# A nanobody against a cupin domain

The nanobody covered a mixed surface on its target, a cupin type-2 domain-containing protein: loops rich in acidic residues, beside strands bearing aliphatic and aromatic side chains. All structures and binding effects described here were computed, not measured.

Target sequence: MKNTAKELQSIPIESTDINTIREVYNFTRTIEGKELSSFNLIRFIVNPDSLSDLDRHEAKEYWYFAKGNGLLYINGNEVQAKEGEVYFFDSLVTHQVKNLSHETNLEILSIWW

Starting nanobody: DVQLVESGGGLVQPGGSLRLSCAASGRTSSFYAVGWFRQAPGKAREFVVAINFNGDTEDAVSLEGRFTISRDNAKNTVYLQINSLRPEDTAVYYCASTSSFKAIDVSLEENYIYWGQGTLVTVSS

Structure prediction before any mutation:
């Protein structure tokens, strides 16, 4: 079985309110003659006292709270998100997070497809 | 949040040209991808053209290249140049934006979060 990986792409995003580290990975795989769906991976940072961009898109997405806690808005509803938790955003679900820390970054690993 | 204000609409004769503007204020990171949509009387709103932050564009094939989009990131403004205007171009033109590079299809209005109030273009002799 041969895995086929597309070239790693960095997509620079200019934001005045957050720093974003972007390593976008898109994979196409064939396992036992079946082609697997591709996915994308990104790590992003929300600075202290900062609000991420409000986002909505057809792609489905997981957020893993890799470091820090945040106030997560899902379709406008508040959730206290803790380090180590994973949240799923189905197609067109709006999502945004505020880092309430005054001192430390909130770091999120996102998988979207 | 970003606020979008369209301008430049008006009455023009067939064969004329107009330049529409969409100016953004507020959180301009939400002005990453910008699309123009239009709604003619009695019809569904339809995609016209879009531009990403890096300048890549996509337009509706049916409009035969008469619509050209450009952006000035220093002014947080996007322009729509409409040439060779026809009576069927009469519509309210809306600017829409999103912060998301994860949108799969820029022609789908569901992928846009922020919308202006629209500017009316009327093409009549």
């Amino acid at each position: 079985m041969k895995n086929t990986a597309k070239e790693l792409q960095s997509i620079p995003i200019e934001s005045t309110d957050i720093n974003t580290i972007r390593e976008v990975y898109n994979f196409t795989r064939t396992i036992e003659g079946k082609e697997l769906s591709s996915f994308n991976l990104i790590r992003f940072i929300v600075n202290p006292d900062s609000l991420s961009d409000l986002d909505r898109h057809e792609a489905k997405e997981y957020w893993y709270f890799a470091k820090g806690n945040g106030l997560l808005y899902i379709n406008g509803n508040e959730v206290q998100a803790k380090e180590g938790e994973v949240y799923f955003f189905d197609s067109l679900v709006t999502h945004q997070v505020k880092n309430l820390s005054h001192e430390t970054n909130l770091e999120i690993l996102s998988i979207w497809w | 949040d970003v606020q979008l204000v369209e301008s430049g609409g008006g009455l023009v004769q067939p064969g004329g040209s107009l330049r529409l503007s969409c100016a953004a204020s507020g959180r301009t990171s939400s002005f990453y991808a910008v699309g123009w949509f239009r709604q003619a009387p009695g019809k569904a709103r339809e995609f016209v053209v879009a531009i990403n932050f890096n300048g890549d564009t996509e337009d509706a094939v049916s409009l035969e290249g008469r619509f050209t989009i450009s952006r000035d990131n220093a002014k947080n403004t996007v322009y729509l140049q409409i040439n060779s205007l026809r009576p069927e171009d009469t519509a309210v033109y809306y600017c829409a934006s999103t912060s998301s590079f994860k949108a799969i299809d820029v022609s789908l209005e569901e992928n846009y979060i922020y919308w202006g109030q629209g500017t009316l273009v009327t093409v009549s002799s």

Numbering runs sequentially along each chain, not by an antibody scheme. Initially, the binder's CDR3 loop lay along target residues Asp53 to Glu61 and reached Trp112, while CDR1 met the target's Asp17 and Asp53. Each variant was made from the template, the best design up to that point.

## S29G/I104D/L108H

This variant's predicted affinity for the target increased. Binder His108 packed against and hydrogen-bonded to target Glu58, which leucine had only grazed. Gly29 gave up serine's hydrogen bond to target Asp53, and Asp104 lost isoleucine's packing against target Glu58 and Ala59. A polar partner for Glu58 plausibly helped, but three edits and a shifted pose left the credit uncertain. The variant became the template.

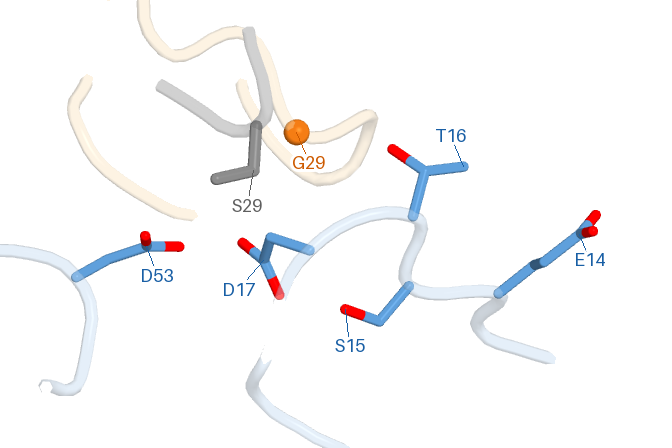
S29G near target Glu14 to Asp17 and Asp53, with the old side chain gray, the new orange and target residues blue. These views use one predicted model apiece and draw its polar contacts as dashes; the description keeps to bonds found in a majority of the models.

## G29N/Y112E

With G29N/Y112E, the modelled association deteriorated sharply, and no reliable pose emerged. Binder Tyr112 had bonded to target Arg56 through its backbone. Glutamate may have unsettled that arrangement or been repelled by the acidic surface, though Asn29 could also have been responsible.

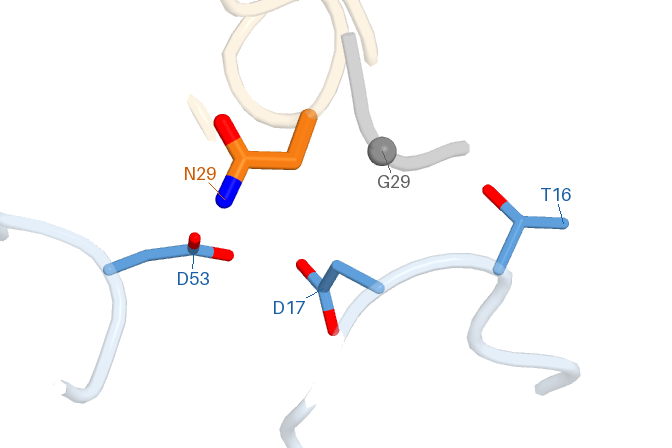
G29N laid onto the template's pose, near target Thr16, Asp17 and Asp53.

## A103W

With A103W applied, binding was predicted to be maintained. Alanine had brushed target His57, whereas tryptophan rested against target Asn3. The pose shifted, and contacts gained elsewhere apparently offset those lost. The edit was not kept.

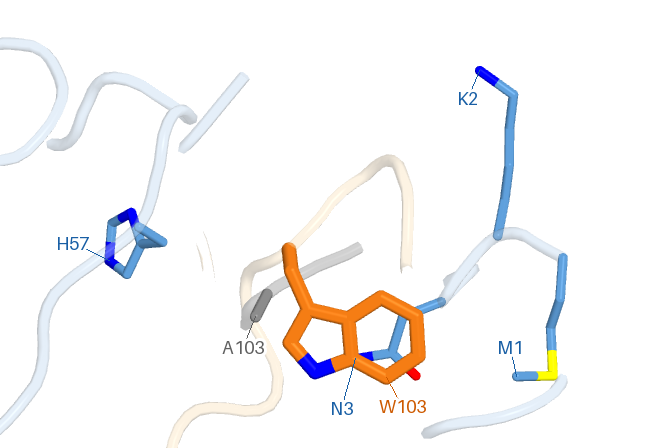
A103W with target Met1, Lys2, Asn3 and His57.

## H108K

The H108K form was predicted to grip the target less tightly. Lysine replaced histidine's hydrogen bond to target Glu58 with a salt bridge, but binder Asn111 lost a hydrogen bond to the same glutamate. Complementary charge apparently did not repay the disturbance to neighboring contacts.

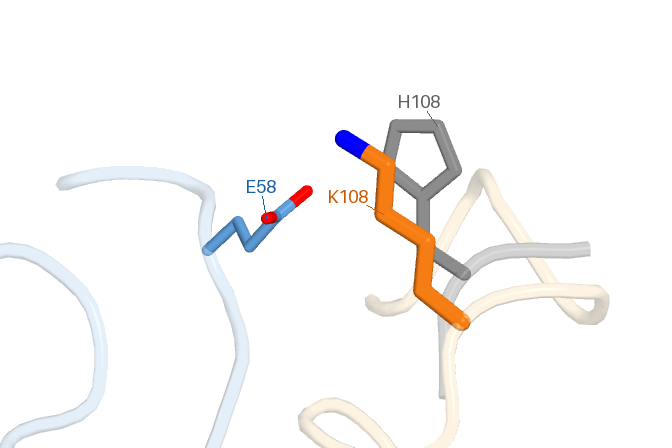
H108K beside target Glu58.

## F31R/E110S

The F31R/E110S variant's computed affinity increased. Binder Glu110 had held a negative charge close to target Glu58; serine hydrogen-bonded to that residue instead and, through its backbone, to target Arg56. Arg31 surrendered phenylalanine's packing against target Ile13 and only skimmed Glu14 and Ile21. Relief of repulsion seemed the likelier cause, although neither edit was tested alone. Both were carried forward.

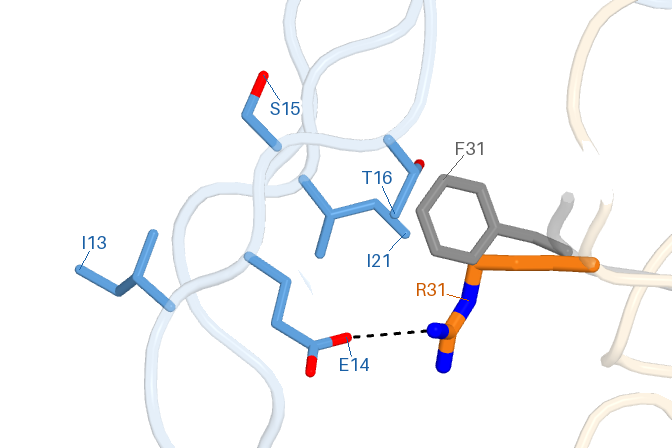
F31R near target Ile13 to Thr16 and Ile21.

## G29F/K102S/S110M

With these edits, the predicted association weakened. Binder Lys102 had lain against target His57 and Trp112 while pairing with Glu61; the shorter serine kept only the Trp112 contact. Met110 preserved packing but lost the hydrogen bonds to target Arg56 and Glu58, and Phe29 found no stable partner. Either loss of polar contacts could have accounted for the decline.

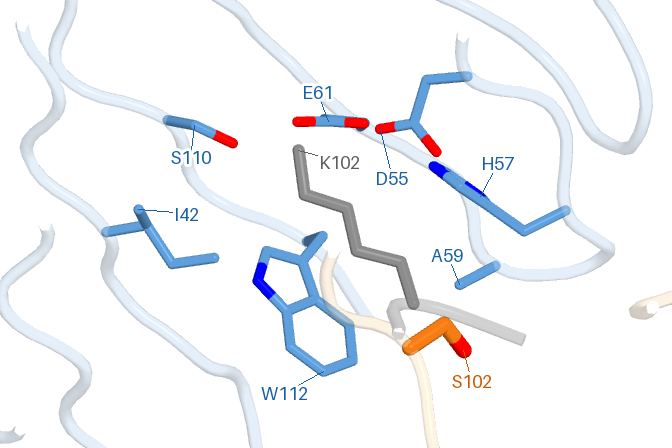
K102S among target residues including His57, Glu61 and Trp112.

## K102R/H108K

With K102R/H108K applied, modelled binding was reduced. Arg102 retained lysine's contacts, adding a salt bridge to target Asp55 and a hydrogen bond to the target's Ser110. Lys108 paired with target Glu58, but binder Asn111 again lost a bond there. Since H108K had been unfavorable alone, arginine's own effect remained unresolved.

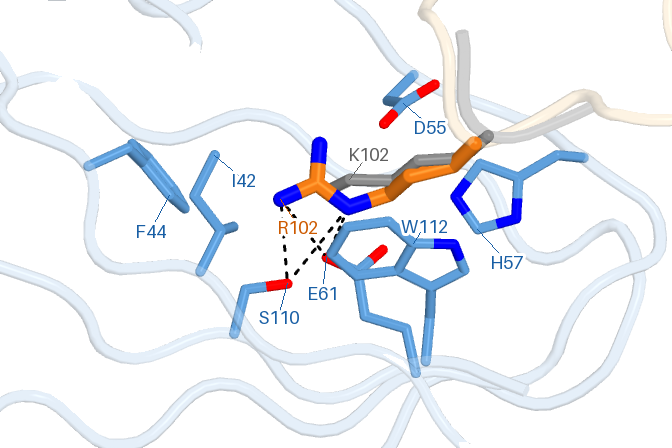
K102R with target Asp55, His57, Glu61, Ser110 and Trp112.

## F101Y/K102R/H108K

This form was expected to hold the target less tightly. Tyr101 stayed against target Trp112 but exchanged Ile21 for Ile42, while Arg102 reproduced lysine's contacts. Lys108 merely packed against target Glu58, and the bond from binder Asn111 disappeared again. With H108K present, the tyrosine could not be judged separately.

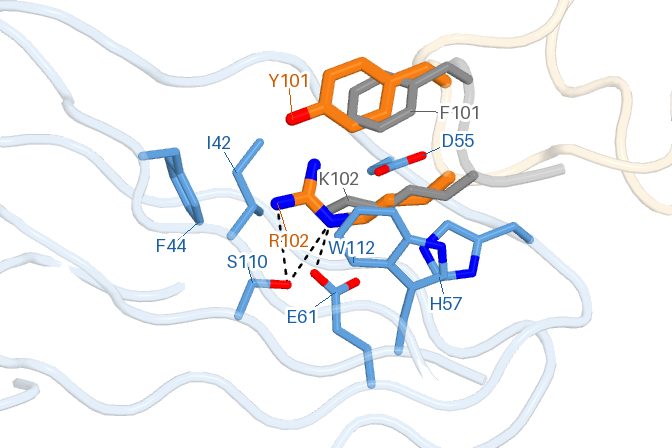
F101Y and K102R near target Ile42, His57, Glu61 and Trp112.

## I113L

The I113L variant's predicted affinity rose, and it became the template. Both side chains lay against target Leu54 and Arg56, so these contacts did not explain the gain. Leucine, branching farther from the backbone, may have fitted more comfortably.

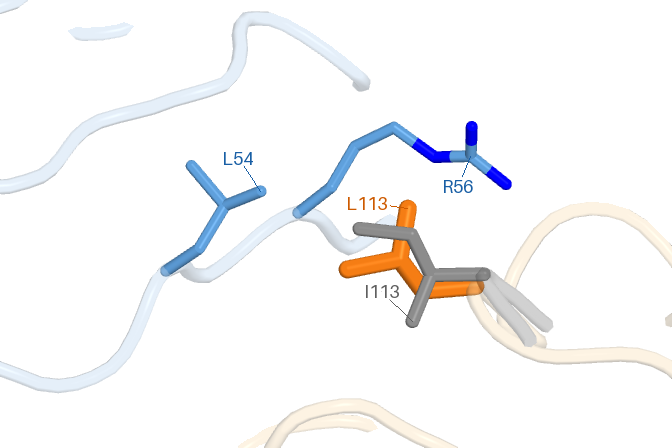
I113L against target Leu54 and Arg56.

## S30D/S99V

With S30D/S99V, the computed association deteriorated greatly. Binder Ser99 had hydrogen-bonded to target Asp55 and the Arg56 backbone; valine, lacking a hydroxyl, offered only packing. Asp30 lost a backbone hydrogen bond to target Glu14 and added negative charge near an acidic loop. Both edits may have contributed.

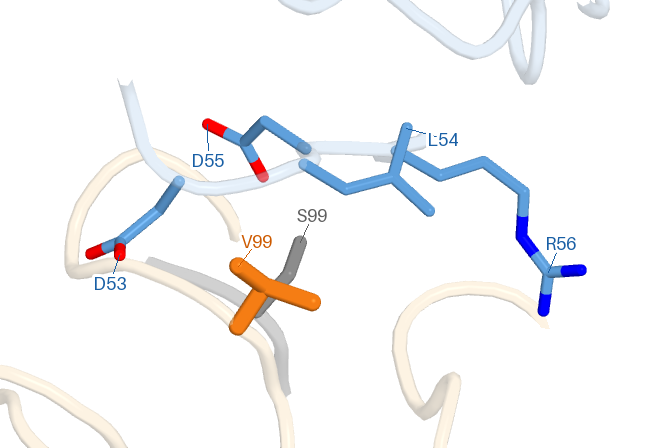
S99V beside target Asp53 to Arg56.

## R31F/H108K

With R31F/H108K applied, predicted binding was reduced. In the current template, binder Arg31 lay against target Ile11 and Ile21, bonded to the Pro12 backbone and paired with Asp17. Phenylalanine replaced all this with packing against target Ile13. Lys108 again bridged to target Glu58 as binder Asn111 lost its bond, so the reversion's own cost was uncertain.

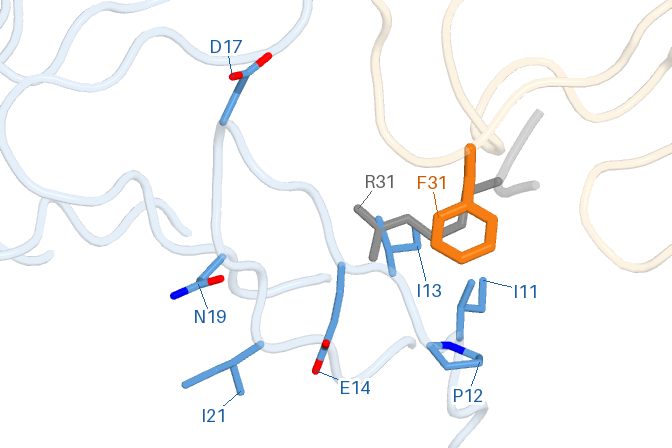
R31F near target Ile11, Pro12, Ile13, Asp17 and Ile21.

## H108F

The H108F form gripped less tightly in the prediction. Phenylalanine still packed against target Glu58 but could not hydrogen-bond to it. Binder Ser110 also lost its bond there, and Arg31 its salt bridge to target Asp17. Histidine's advantage thus seemed to depend on its ring nitrogens.

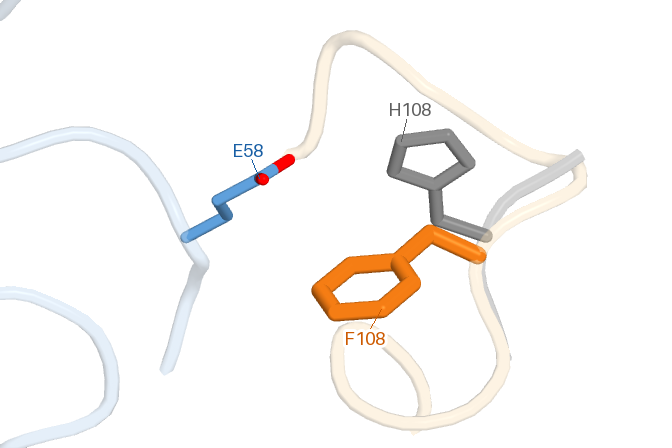
H108F beside target Glu58.

## S30W/S99H/L113N

This variant's modelled affinity fell steeply, and the binder could not be placed with confidence. Bulky rings replaced serines that had bonded to target Glu14, Asp55 and Arg56, while polar asparagine replaced the leucine against target Leu54. Crowding and lost packing were both plausible causes.

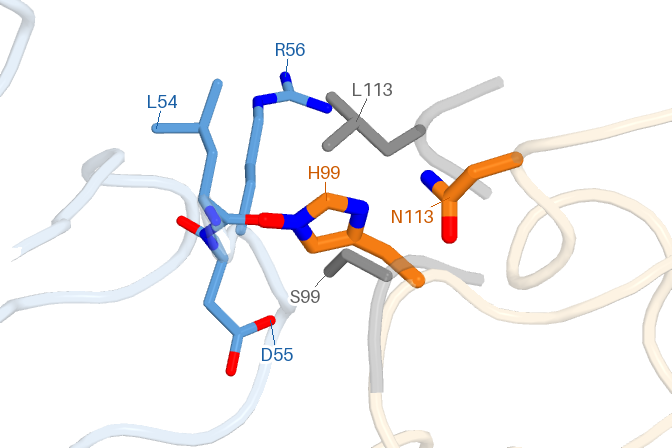
S99H and L113N with target Leu54, Asp55 and Arg56.

## F53Y

With F53Y, the predicted association seemed to hold. Neither ring at this CDR2 position made lasting contact with the target, which probably left the added hydroxyl little to do. The template was unchanged.

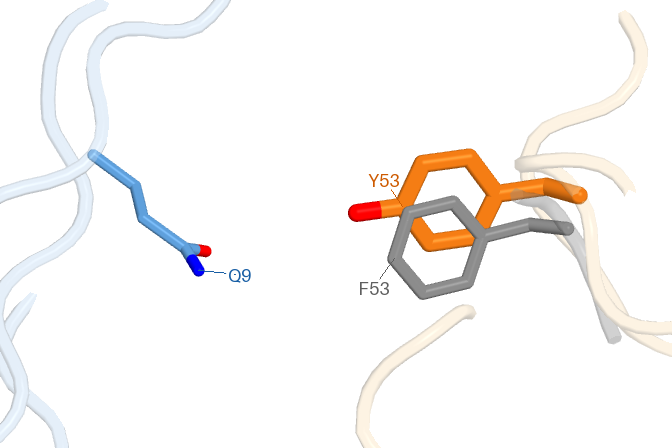
F53Y with target Gln9.

## R31F/V106T/H108K

With these edits applied, computed binding was greatly reduced. The pose shifted, and Phe31 kept none of arginine's contacts. Lys108 paired with target Glu58 while binder Asn111 lost its bond. Position 106 had no stable target contact before or after, but the milder decline with R31F/H108K suggested that threonine acted indirectly, perhaps on the shape of CDR3.

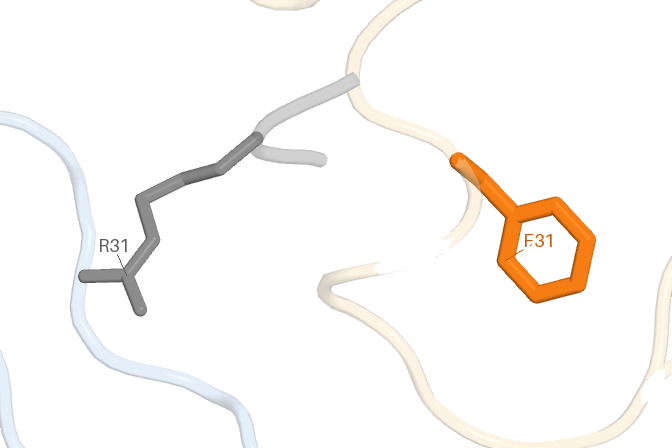
R31F with the old binder laid onto the new pose and no target residue close enough to draw.

## G29K/F53S/L113D

This form was predicted to grip far less tightly. Asp113 gained a salt bridge to target Arg56 but lost leucine's packing against Leu54 and Arg56. Lys29 only grazed target Asp17, and Ser53 had no steady partner. Binder Arg31 and Ser99 also lost polar contacts. The missing nonpolar packing was a plausible cause, though not an isolated one.

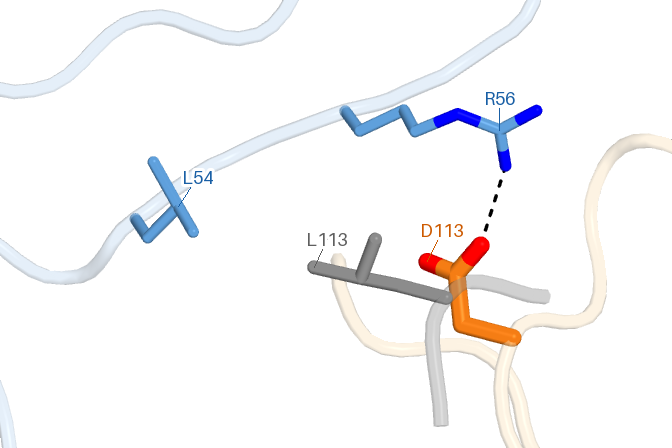
L113D beside target Leu54 and Arg56.

## What the target favored

The best design combined S29G/F31R/I104D/L108H/E110S/I113L. It was predicted to bind far better than the starting nanobody, with moderate confidence in its modelled interface.

Final sequence: DVQLVESGGGLVQPGGSLRLSCAASGRTGSRYAVGWFRQAPGKAREFVVAINFNGDTEDAVSLEGRFTISRDNAKNTVYLQINSLRPEDTAVYYCASTSSFKADDVSHESNYLYWGQGTLVTVSS

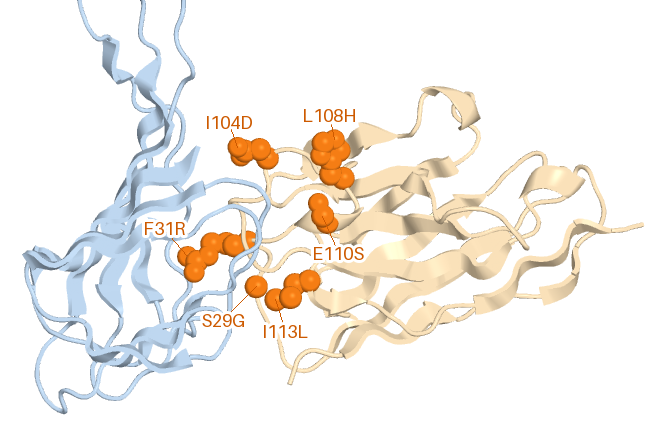
The final complex, with the target pale blue, the binder pale orange and side chains differing from the start as orange spheres.

The predictions favored neutral hydrogen-bonding groups around two target carboxylates: binder Ser99 and Ser100 at Asp55, and binder His108, Ser110 and Asn111 at Glu58. Nonpolar packing came from binder Phe101, against target Ile11, Ile21, Val24, Ile42 and Trp112, and from binder Leu113, against target Leu54 and Arg56. The binder's long basic residues, Arg31 and Lys102, combined packing with salt bridges to target Asp17 and Glu61, respectively.

The predictions disfavored lysine and phenylalanine at binder position 108. Less directly, combined edits argued against acidic residues at 30, 110, 112 and 113, a larger residue at 99 and a short one at 102. On this acidic surface, a new salt bridge was not enough when existing hydrogen bonds or packing were lost along with it.